A site that mixes exposed hydrocarbon with charged groups poses a problem of matching: a binder has to cover the nonpolar surface while leaving the polar atoms around it with partners or with water. The target here, a DUF5753 domain-containing protein from Streptomyces, presented such a site, with a helix rich in aliphatic side chains flanked by acidic and basic residues. The binder was a 64-residue minibinder that met it with two helices. All structures were predictions, and every change in binding came from a model's assessment of those predicted interfaces, not from measurement.

The target sequence was: MRGLAGFYECDDSQLIEALVEMAAPRPKGWWEEYRGAMPPTALDLAELEHPAAYARVFEMVHIPGVLQPGDHARAASLFVAPSLPEEDRETRVAFRMRRQHVIALGTPYDVIIHEAALRMRVGGSKIARTQLDHLLQASGRESVTIRVIPFAAEGFAGEGFPLQYVGGVAPQLDTVQIDTPHGAEFIDATARLNRYRTLSESIDKAALPQEASLDLIRRIAQDL

The starting binder sequence was: MSERLFEQLQELYREYEARYRELKEQHRRNGGSDSEEHEYEIRRFERLLRRVPRLLEELAEEMR

Folding the sequences together gives this model.
Amino acid sequence: MRGLAGFYECDDSQLIEALVEMAAPRPKGWWEEYRGAMPPTALDLAELEHPAAYARVFEMVHIPGVLQPGDHARAASLFVAPSLPEEDRETRVAFRMRRQHVIALGTPYDVIIHEAALRMRVGGSKIARTQLDHLLQASGRESVTIRVIPFAAEGFAGEGFPLQYVGGVAPQLDTVQIDTPHGAEFIDATARLNRYRTLSESIDKAALPQEASLDLIRRIAQDL
Amino acid sequence: MSERLFEQLQELYREYEARYRELKEQHRRNGGSDSEEHEYEIRRFERLLRRVPRLLEELAEEMR
């Protein structure tokens, strides 16, 4: 009680320090180079990811963007935005490649991918095989965990759409990002975050352990 | 402990608000013709000013 050590290990001082740091003068992030060329919410996502303490990602029909080689990202863009001019498409691919520096920096990523996404032949068999090999290579990083929900799973209480839970530098600054037809949404109200924490637990229980997940990825890649 | 955090957040919010007003005042004086760095700073503080009132509200609920 007499000393202040231990009392200031609580969330309170962590939150204040984080908010002070967020307001401190700093250079513009690399995503600002793309303002005007990329949707504002894409820049917001890059800004959210940059200082993240960790991320938990769930994908059903897509591969997480931070784990996509350029050929896959380009092929996926053709599917998602078929009318996009070629120059704008290459800008989006370049942006996605630059987002991946968070993986190189060692940000912890806990990724769960549904088997459906692994079996989609985005860009054809060769590009799809390269994507799966890339996942296997990424899983060799200590900071990256990749698990799979198989089609054999007897169901789970997920919301049926992808999400990204981004750990803030303090727990009160956690944010969920989801994609919608009208753009990315960012959710940070505590009551809503608690629902996504519960959802993430359900998704986690449905996923195979990492070793079995990587074996399934290898088998799918062999069949391409 | 919660009262101390609440007071710290209020003080921080006032500092952010003061800085934001200064940035917006300069923007208005310049007819909206500011550097990219200045516009970036405005966006940063807009985000902070949206986030802190929610944190204060949630903390006040816990203190009830």

In the starting complex, the binder's first helix lay along target I16, L19 and A23. Its second helix ran from target K28 and E32, across M22 and A23, to the region of D188 and T190. Each mutant carried one edit to the binder and was compared with the best design so far.

The first mutant, L5N, replaced a first-helix leucine that packed against target D12 and I16. It scored below the starting design. Asparagine touched the same residues, and binder M1 now reached D12, but a small polar amide was probably a poorer cover than leucine for the hydrocarbon of I16.

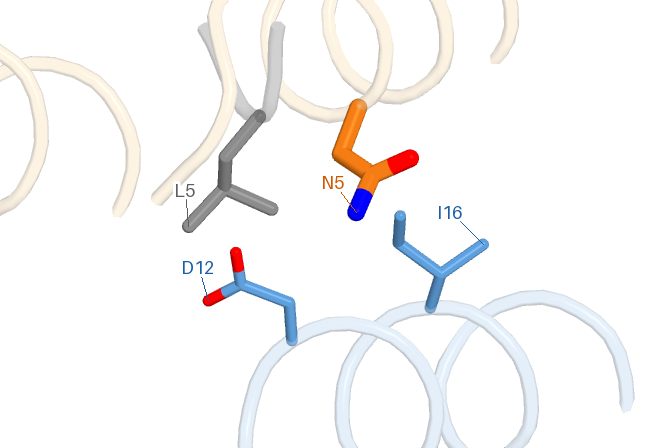
The L5N edit beside target D12 and I16, with the old side chain in gray, the new one in orange and target residues in blue. Dashes in these pictures mark polar contacts in a single prediction; the text goes by what most predictions agree on, which may be fewer bonds.

L5F exchanged the same leucine, next to D12 and I16, for an aromatic ring. This edit was predicted to destabilize the complex. Phenylalanine kept both neighbors and added target L15, while binder R54 lost its packing on target A189. Taken with L5N, this suggested that the position depended on shape as well as on nonpolar character.

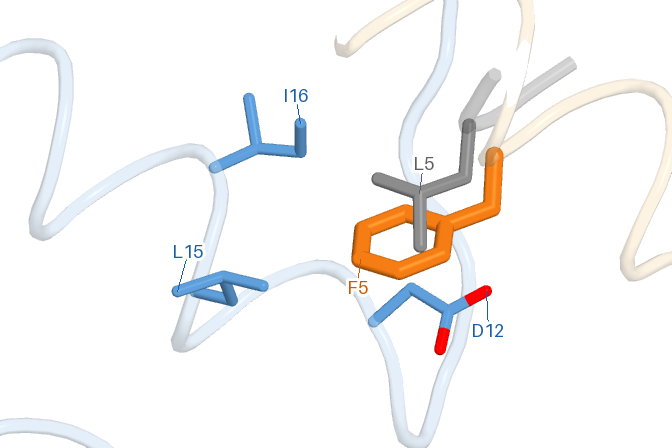
The L5F edit with target D12, L15 and I16.

On the second helix, R47Y removed an arginine that formed salt bridges with target D44 and E47. The mutant scored above the starting design and became the best design so far. Tyrosine gave up those ion pairs and packed on target M22, and binder R44 gained packing against target R26. Exposed salt bridges often yield little once the loss of hydration is paid for, so an aromatic ring against methionine may have been the more profitable contact.

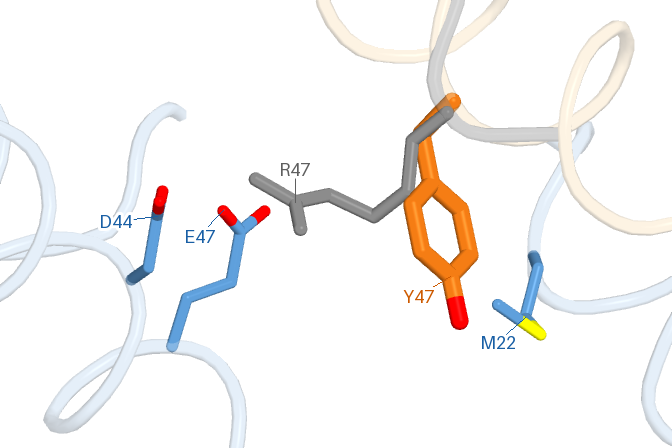
The R47Y edit with target M22, D44 and E47.

L5F was next made in the design carrying Y47, where the leucine still rested on target D12 and I16. It scored below that design. The ring again reached L15, and binder R50 formed a salt bridge with target D188. The agreement between the two backgrounds strengthened the inference that leucine fitted this spot better.

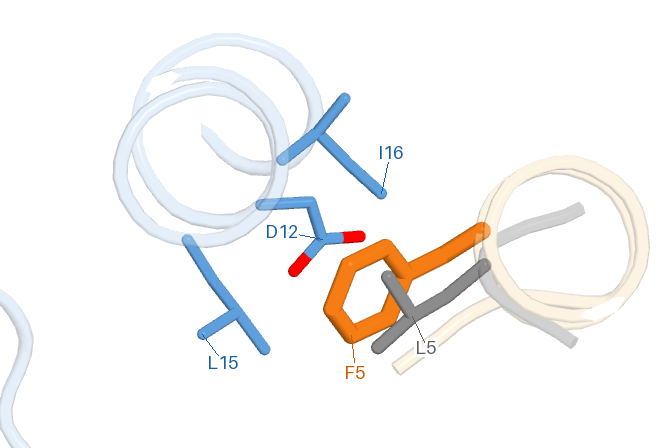
The L5F edit in the Y47 background, with target D12, L15 and I16.

R4S shortened a first-helix arginine that only grazed target E9. The predicted stability of the complex was essentially unchanged, and the edit was not retained. Serine made no persistent contact, although binder R50 again paired with target D188. Position 4 apparently lay too far toward the rim to matter much.

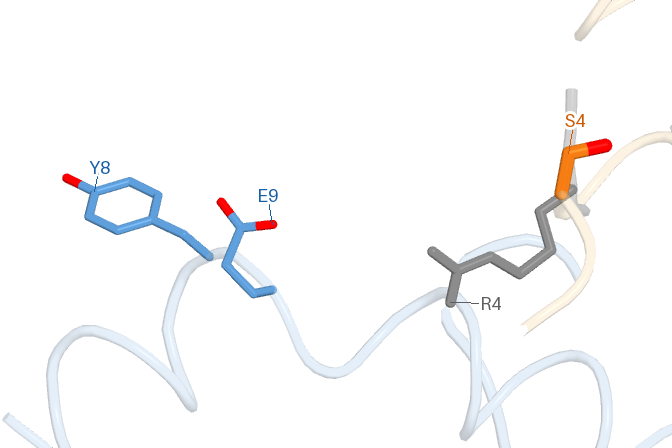
The R4S edit near target Y8 and E9.

L48F enlarged a second-helix leucine that sat on target M22 and A23. The mutant scored far below the best design so far. Phenylalanine contacted target L19 instead, binder Y16 lost its hydrogen bond to the L19 backbone, and binder R44 no longer packed on target R26. The ring was probably too bulky for the leucine's place and disturbed the surrounding interface.

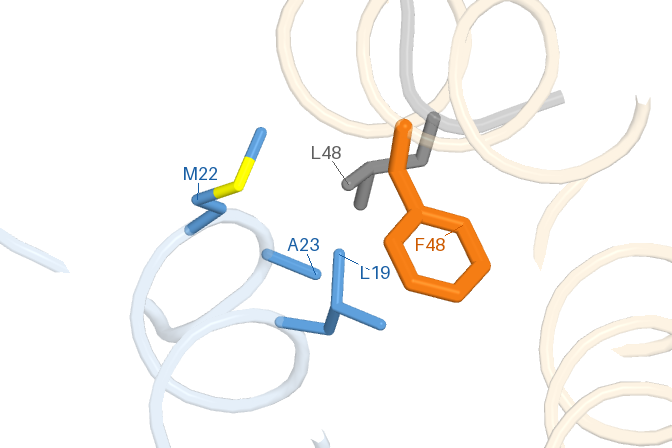
The L48F edit with target L19, M22 and A23.

R43M altered a second-helix arginine that formed a salt bridge with target E32 and lay against target R35, despite their like charges. The edit was predicted to destabilize the complex. Methionine found no lasting partner, and the packing of binder R44 on target R26 disappeared. The pairing with E32 seemed to be worth more than any repulsion from R35 cost.

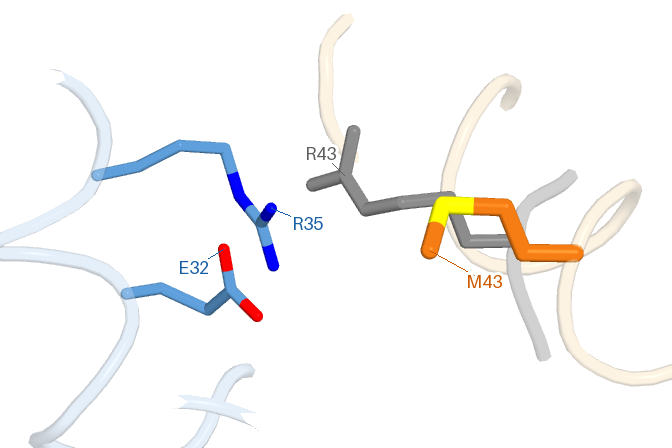
The R43M edit with target E32 and R35.

Near the end of the second helix, E58H replaced a glutamate that hydrogen-bonded to target T190, including its backbone. The mutant scored about level with the best design so far and was set aside. Histidine packed on T190 without those bonds, which suggested that either kind of contact served at this edge of the site.

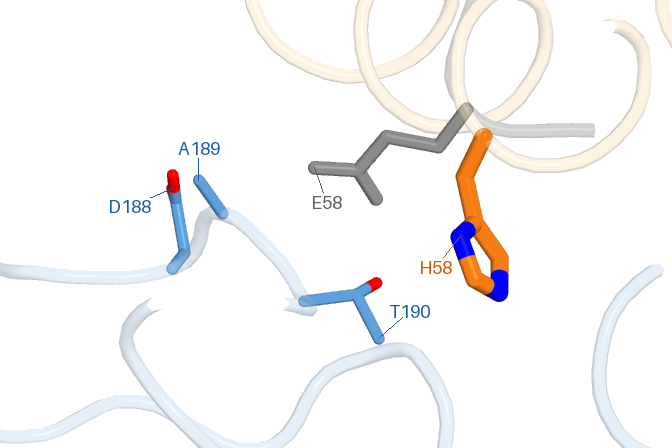
The E58H edit with target D188, A189 and T190.

Q8Y put an aromatic residue in place of a first-helix glutamine that packed on target I16. It scored below the best design so far. Tyrosine still touched I16, but binder L9 and L12 both lost their contact with it, and a new salt bridge from binder R50 to target D188 did not make up the difference. The larger side chain may have kept the neighboring leucines from settling on the target.

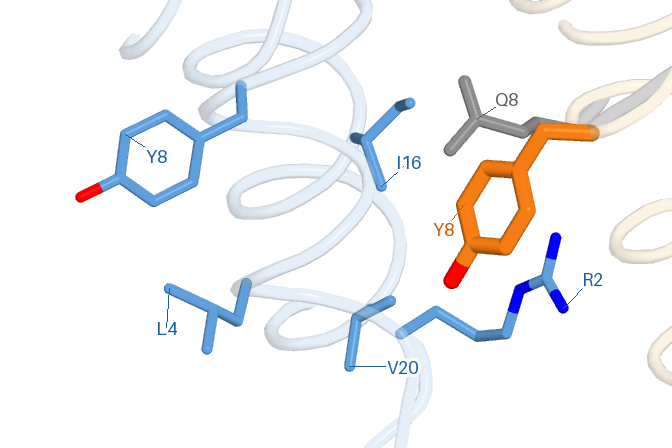
The Q8Y edit with target L4, Y8, I16 and V20 among the surrounding residues.

Y16F removed the hydroxyl from a first-helix tyrosine that hydrogen-bonded to the backbone of target L19 and packed on A23. The edit was predicted to stabilize the complex, and this mutant, carrying both Y47 and F16, became the best design so far. Phenylalanine packed on target M1, L19 and A23. Freed from the need to satisfy a hydroxyl, the ring could probably settle more fully into these nonpolar surroundings.

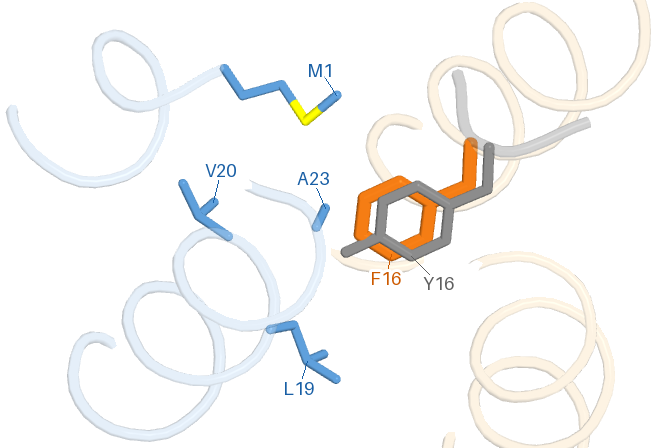
The Y16F edit with target M1, L19, V20 and A23.

R51K conserved the charge of a second-helix arginine that hydrogen-bonded to the backbones of target Q172 and D188, and also packed on D188 and formed a salt bridge with it. The mutant scored below the best design so far. Lysine kept the hydrogen bonds and the salt bridge, while its packing moved to target L173. Such similar contacts did not readily explain the result, though the broad, flat guanidinium of arginine may have engaged these loops with better geometry.

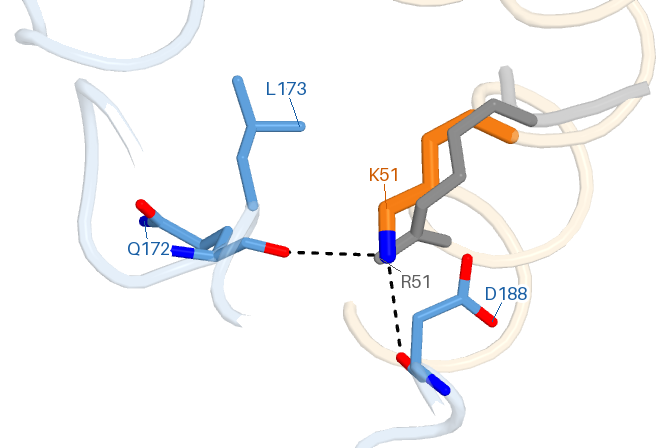
The R51K edit with target Q172, L173 and D188.

E37D shortened a second-helix glutamate that had no consistent contact with the target. The outcome was effectively a tie, so the glutamate stayed. Aspartate formed a salt bridge with target K28, but binder E36 lost its packing on that lysine and binder Y40 lost a hydrogen bond to target E47. The gain and the losses may have cancelled.

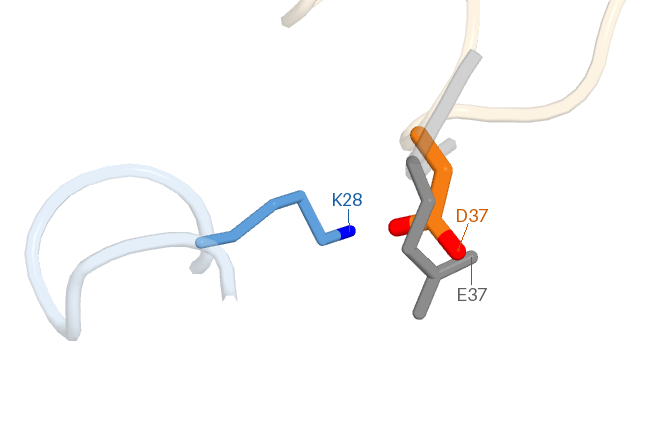
The E37D edit with target K28.

R4F returned to the first-helix arginine at position 4, which by then held no stable contact with the target. This mutant scored about the same as the best design so far and was not carried forward. Phenylalanine packed on target Y8 to no evident benefit, consistent with the indifference of this position to serine.

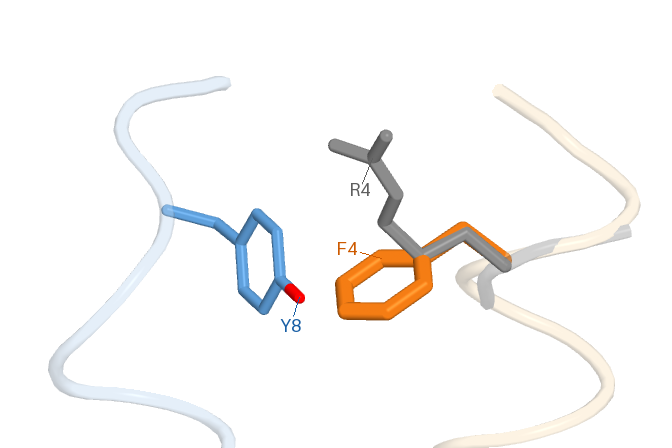
The R4F edit with target Y8.

L48E introduced a carboxylate where the binder's leucine covered target M22 and A23. It was predicted to destabilize the complex severely. The binder could no longer be placed on the target with confidence, so no new contacts could be assigned. Burying a charge against this nonpolar surface was the likely cost, and together with L48F the result pointed to tight limits on both polarity and size.

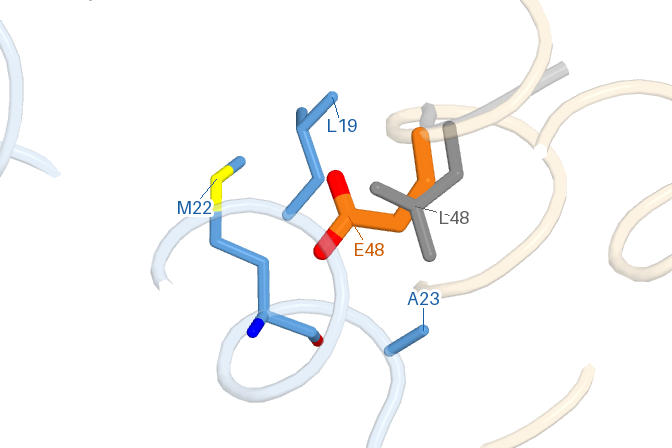
The L48E edit with target L19, M22 and A23.

R43Y placed a tyrosine at the arginine that paired with target E32 and leaned on R35. The mutant scored below the best design so far. Tyrosine only brushed target D44 and E47, and binder Y40 lost its packing on E32, although binder R44 gained a hydrogen bond to the backbone of target A23. As with methionine, a neutral side chain apparently could not replace the ion pair.

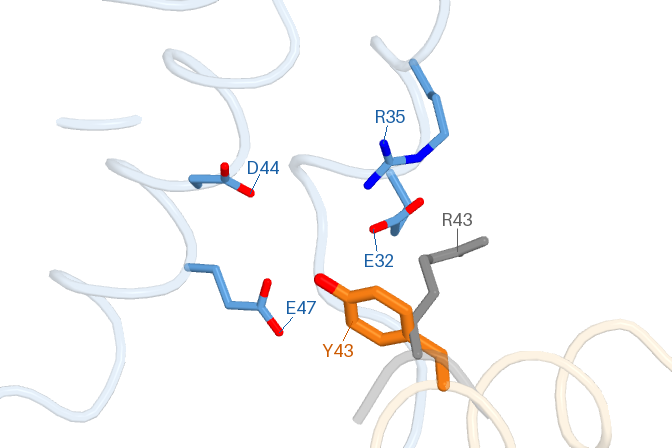
The R43Y edit with target E32, R35, D44 and E47.

R51F substituted a nonpolar ring for the arginine that engaged target D188 and the backbone of Q172. The edit was predicted to destabilize the complex. Phenylalanine packed on target L19 and L173 but could make none of the polar bonds. Elsewhere, binder M1 reached target Y8, binder R44 bonded to the A23 backbone, and binder E36 lost its packing on K28. Since lysine had also fallen short, the position seemed to need arginine's particular combination of charge and shape.

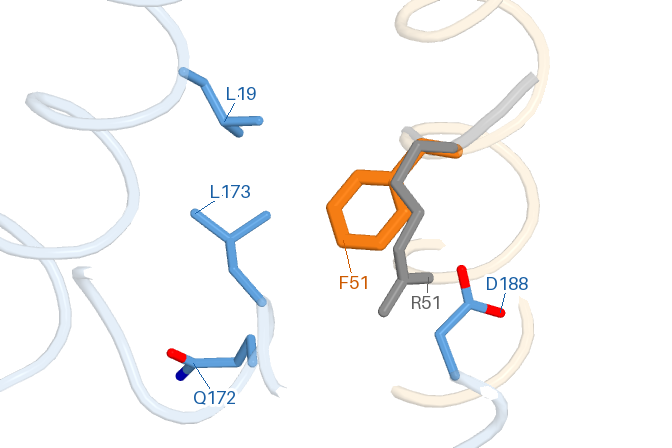
The R51F edit with target L19, Q172, L173 and D188.

S2K lengthened a serine at the start of the first helix that made no regular contact with the target. The predicted binding hardly moved, and the edit was not kept. Lysine likewise found no partner, probably because it lay outside the interface, and the loss of packing between binder E36 and target K28 had no apparent consequence.

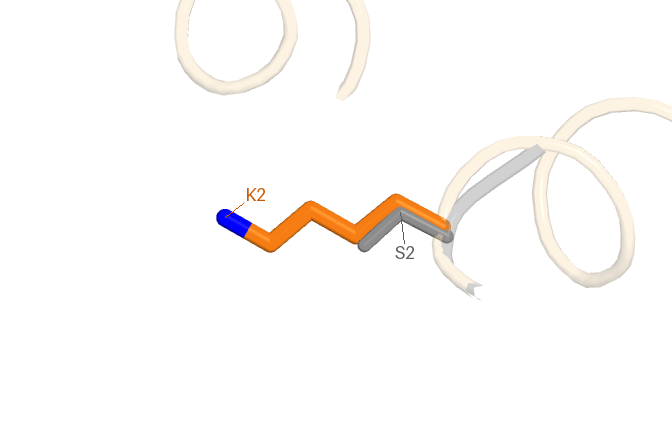
The S2K edit, with no target residue near enough to be drawn.

The best design overall carried R47Y and Y16F. It scored far above the starting design, and its interface was predicted with confidence.

Its sequence was: MSERLFEQLQELYREFEARYRELKEQHRRNGGSDSEEHEYEIRRFEYLLRRVPRLLEELAEEMR

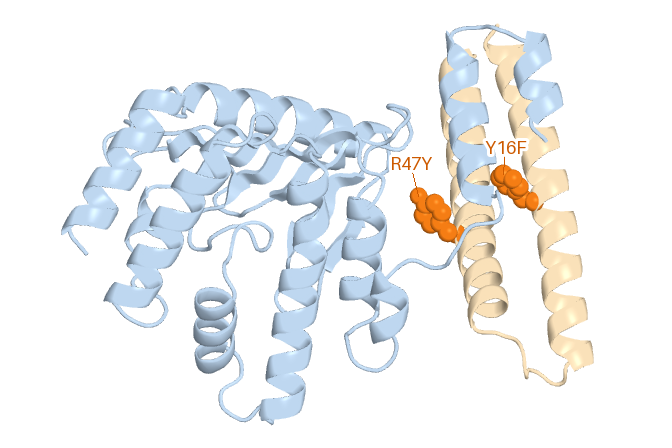
The final complex, with the target in pale blue, the binder in pale orange and the side chains that differ from the start as orange spheres.

The predictions favored a binder that covered the target helix from L15 to A23 with closely fitted nonpolar side chains. Leucine at binder position 48, over M22 and A23, was the most sensitive to replacement, and leucine was also preferred at position 5, against I16. Phenylalanine suited position 16, beside L19 and A23, and tyrosine suited position 47, against M22, even though each displaced a polar interaction. Binder L9, L12, F45, V52 and L55 completed this surface but were not varied.

Around that core, the predictions favored arginine at position 43, facing target E32, and at position 51, facing D188 and the Q172 backbone. Positions 2, 4, 37 and 58 tolerated the edits tried without benefiting from them. The changes to avoid, by the same predictions, were aromatic bulk at positions 5, 8 and 48, a polar amide at 5, a negative charge at 48, and replacement of the arginine at 43 or 51, even by lysine in the latter case.